User: A tyrosine sits on a helix of glucokinase, near a methionine and several arginines. What does this site want from a 65-residue minibinder?

Target sequence: MELVVGIDIGGTKTKIGLVDAQGNSDFNTFFRTKEYPDFQNYLAQIVASIDELIAQLTTPYHMVGVGIGAPNASSKRGTIEHAANLPWKGSVPLVDELKKHIDLPIKLMNDASAAALGEMLFGNAKGMNDFIVITLGTGLGSGIVANGQLIEGFDGFAGELGHFDLTFGDGRLTGLGVDGGLEAYVSATGLKRTIMYMLSKHMDKSRFRAIAYNDLHGEDITKAAEEGDAIAIKAFEYTSKILGHALANFVTFTQPEAIFLLGGLTSSGKWIFDTTKQYMEKHLLKVYQGKVKLLSSGMHGKNAAILGAASLIWNEQ

Starting binder: MDEFEEFLLDFLYRFYKKYGDLSDEEFEEKFEYYLNLQKENFHEKNAKVAEEFFNFYYKLFMKLR

Model: Every structure and outcome here is predicted by computation, and none is measured. The starting binder has no reliable placement on the target.

User: What does N46D do in the binder's third helix?

Model: Predicted affinity increases, making this mutant the incumbent. D46 lies against target A212 and Y213 and hydrogen-bonds to the Y213 backbone. A carboxylate is a good acceptor for a backbone NH, which may help settle the binder.

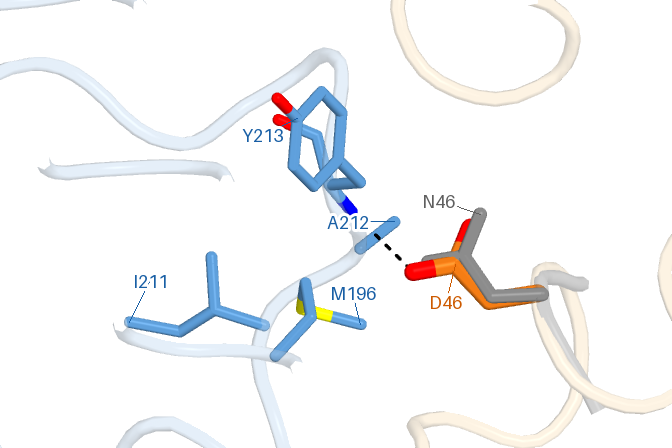
N46D near target M196, A212 and Y213, with the old side chain gray, the new orange and target residues blue. Here and below, any dashes link polar atoms that lie close in one sampled model; a bond that most other predictions lack is treated as absent in the text.

User: And F4V, F7I and L9F in helix 1, with L37F in helix 2?

Model: This mutant ranks worse. F9 and F37 gain packing, but position 4 loses a backbone hydrogen bond to target N214, and position 7 trades target M196 for Y213. Removing those two rings may outweigh the gains.

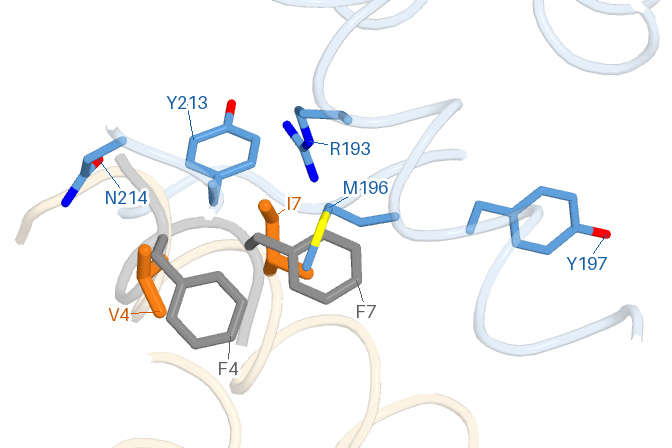
F7I and F4V near target R193, M196, Y213 and N214.

User: What about the loop edits D2R and F42I?

Model: They are expected to hurt badly. The incumbent's D2 hydrogen-bonds to target N214, and its F42 rests on target M196 and L199. The mutant cannot be placed with confidence, and either edit could be responsible.

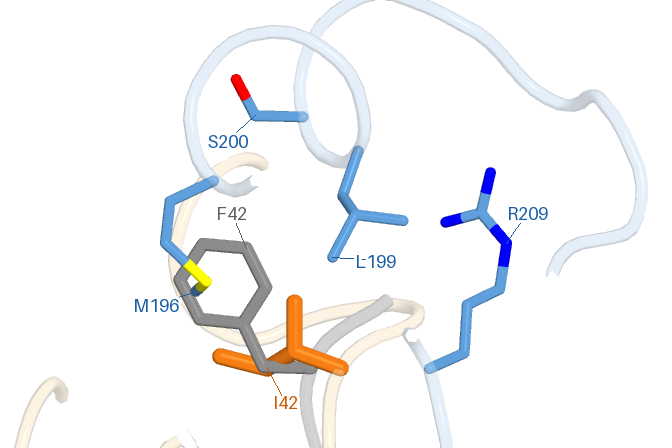
F42I near target M196 and L199.

User: And D2H with N41F in helix 2?

Model: Predicted affinity decreases sharply, and no dependable complex emerges. Binder N41 hydrogen-bonds to target R209, which a phenyl ring cannot do, though disturbing D2 may also matter.

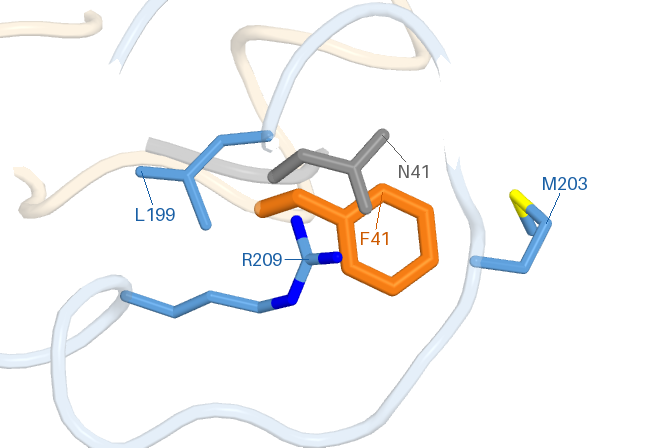
N41F near target L199, M203 and R209.

User: How does F7I fare alone?

Model: It ranks worse. Binder F7 lies against target R193 and M196, while the mutant's placement is uncertain. A flat ring probably covers those long side chains better than branched isoleucine does.

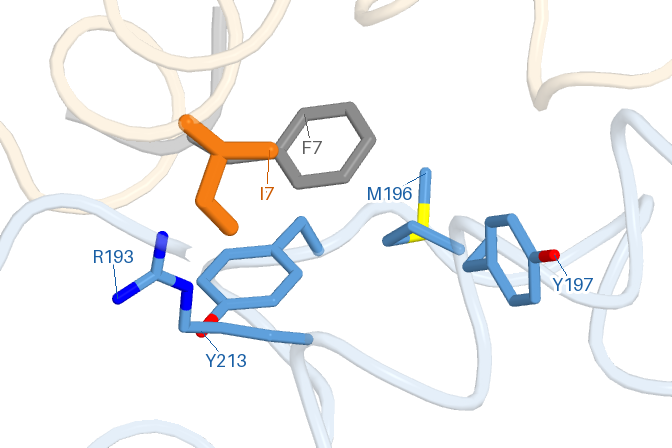
F7I near target R193, M196 and Y197.

User: What about F4D?

Model: It is expected to reduce affinity greatly. The incumbent's F4 sits against target Y213, and the mutant has no clear binding mode. A charge likely suits that aromatic surface poorly.

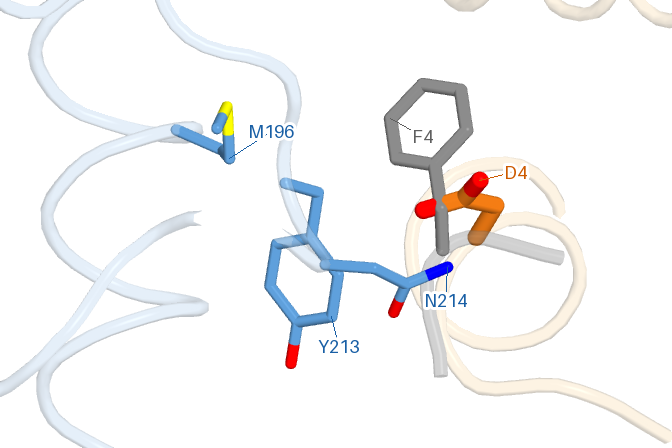
F4D near target M196, Y213 and N214.

User: Suppose D2P and L37F join D10E and Y13E in helix 1?

Model: That mutant ranks far worse and lacks a trustworthy placement. In the incumbent, D10 and Y13 both touch target L173, and D10 hydrogen-bonds to its backbone. Glutamates may fit this target loop poorly, but no edit is isolated.

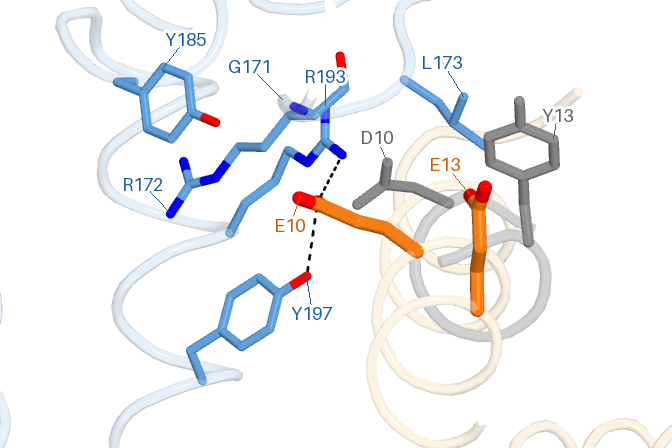
D10E and Y13E near target R172 and L173.

User: And D10W by itself?

Model: Predicted affinity decreases steeply, with no convincing complex. Binder D10 nestles against target R172 and L173, and bulky tryptophan probably cannot reproduce its fit or its hydrogen bond.

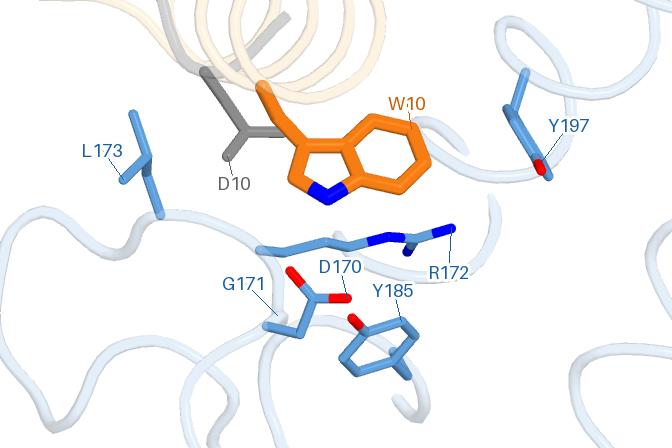
D10W near target R172 and L173.

User: What do L37M and N41G do in helix 2?

Model: They are expected to enhance affinity greatly, and both join the incumbent. Where L37 only grazes target S200, M37 reaches along S200, K201, H202 and M203. G41 gives up packing against target R209 but hydrogen-bonds to it through the binder backbone. Elsewhere, binder E3 gains a hydrogen bond to target Y213, while those to N214 disappear. Flexible methionine and tiny glycine may together let the helix sit closer.

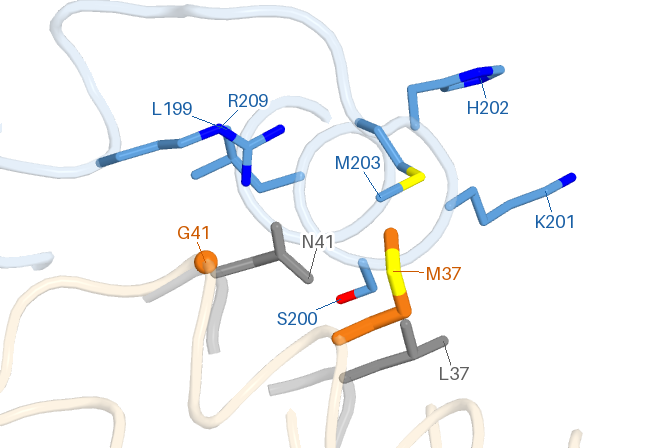
L37M and N41G near target S200, M203 and R209.

User: How about F7L, Y34K in helix 2, and F42R and H43R in the following loop?

Model: The set is expected to hurt severely, leaving the binder's position unresolved. The incumbent's F7 and F42 touch target M196, its H43 lies along target A210 to A212, and its Y34 makes little contact. Arginines may be unwelcome on these largely nonpolar patches.

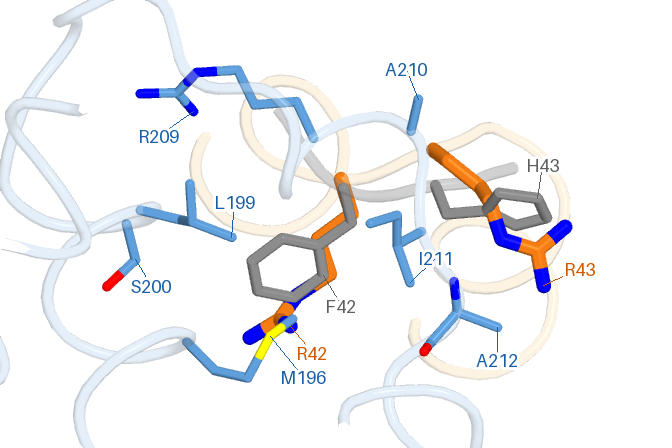
H43R and F42R near target M196, L199 and I211.

User: And E6I in helix 1, Y34Q and Q38M in helix 2, plus F42Y?

Model: This mutant ranks better and becomes the incumbent. Y42 keeps the ring on target M196 and L199, adding contact with S200 and a hydrogen bond to the M196 backbone. M38 trades a hydrogen bond to target S200 for packing. Two marginal positions also engage: I6 meets target T174, and Q34 hydrogen-bonds to target K201 and the S200 backbone. The credit cannot be divided.

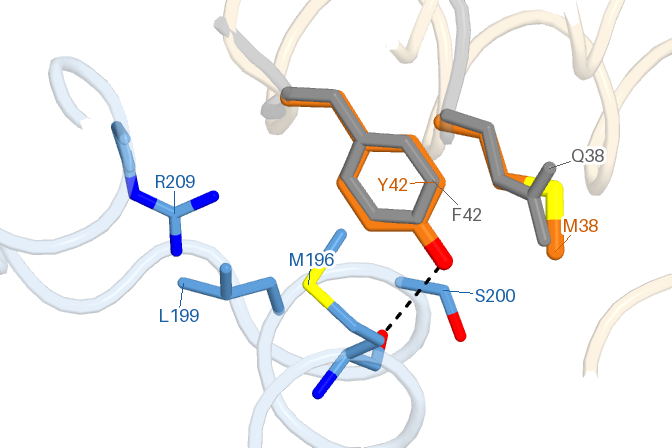
F42Y and Q38M near target M196, L199 and S200.

User: What about F7I and R14Y in helix 1, with M37I and Y42E?

Model: A large decrease in predicted affinity follows, with no reliable placement. Binder R14 forms a salt bridge with target D170 and hydrogen-bonds to the D170 and G171 backbone. Tyrosine lacks that charge, and the other edits all replace packing residues, so several losses may add up.

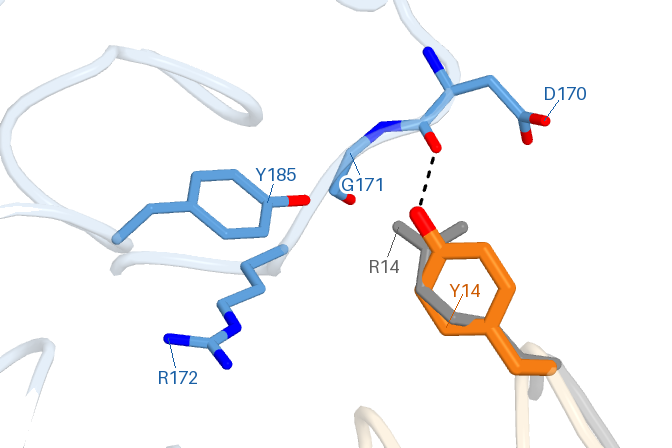
R14Y near target D170 and G171.

User: And Y42V with H43Y?

Model: The pair ranks far worse. Y43 keeps histidine's contacts, but V42 touches only target M196, losing the hydrogen bond along with L199 and S200. That points to valine's short reach, without proving it.

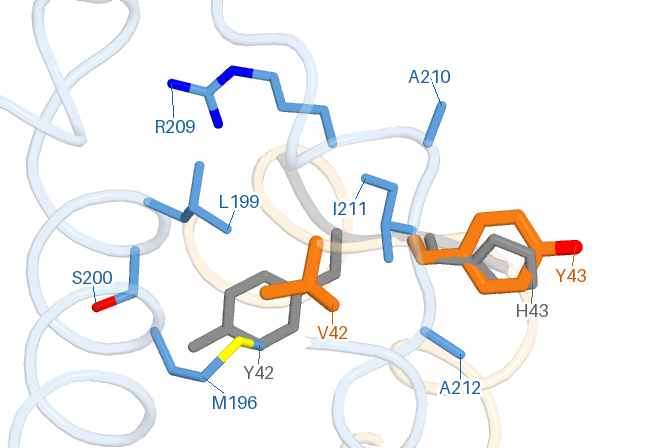
H43Y and Y42V near target M196, L199 and R209.

User: What does E3L in helix 1 do with M38Y?

Model: Together they are expected to reduce affinity substantially. L3 still touches target Y213 but loses the hydrogen bond to it and a salt bridge with target K192. Y38 stays on target S200, while binder F11 and Q34 lose contacts with target K201. Lost charge pairing, added bulk or both could be the cause.

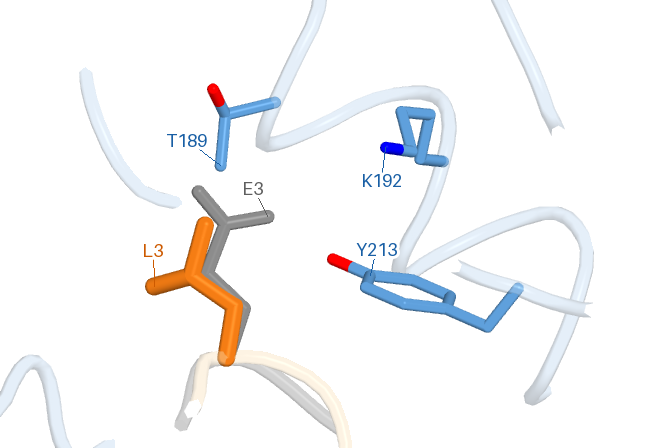
E3L near target K192 and Y213.

User: Which design is best overall?

Model: The incumbent carrying E6I, Y34Q, L37M, Q38M, N41G, F42Y and N46D. It ranks far better than the start, and its interface is confidently predicted.

Final sequence: MDEFEIFLLDFLYRFYKKYGDLSDEEFEEKFEYQLNMMKEGYHEKDAKVAEEFFNFYYKLFMKLR

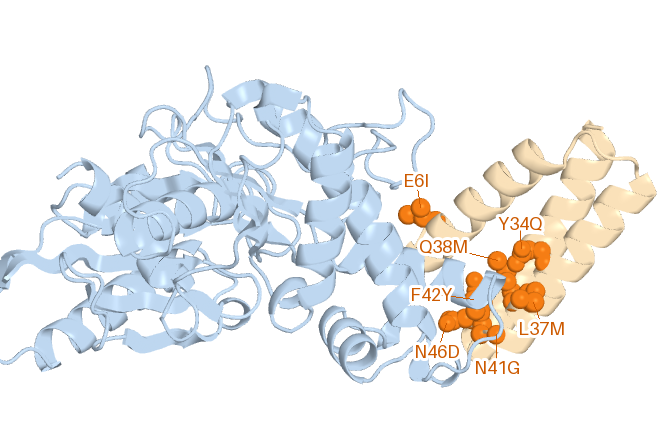
The final complex, with the target pale blue, the binder pale orange and side chains that differ from the start as orange spheres.

User: So what does this target want?

Model: The predictions favor aromatic rings at binder positions 4, 7 and 42, surrounding target M196 and reaching Y213, Y197 and L199. They also favor aspartates at 10 and 46 that hydrogen-bond to the target backbone. Single edits support F4, F7, D10 and D46.

Grouped edits suggest, less firmly, keeping binder E3 and R14 opposite target K192 and D170, methionine at 37 with glycine at 41, and a ring that can hydrogen-bond at 42. The predictions disfavor trading the central rings for branched or charged side chains, putting bulk at 10, and removing the salt bridges.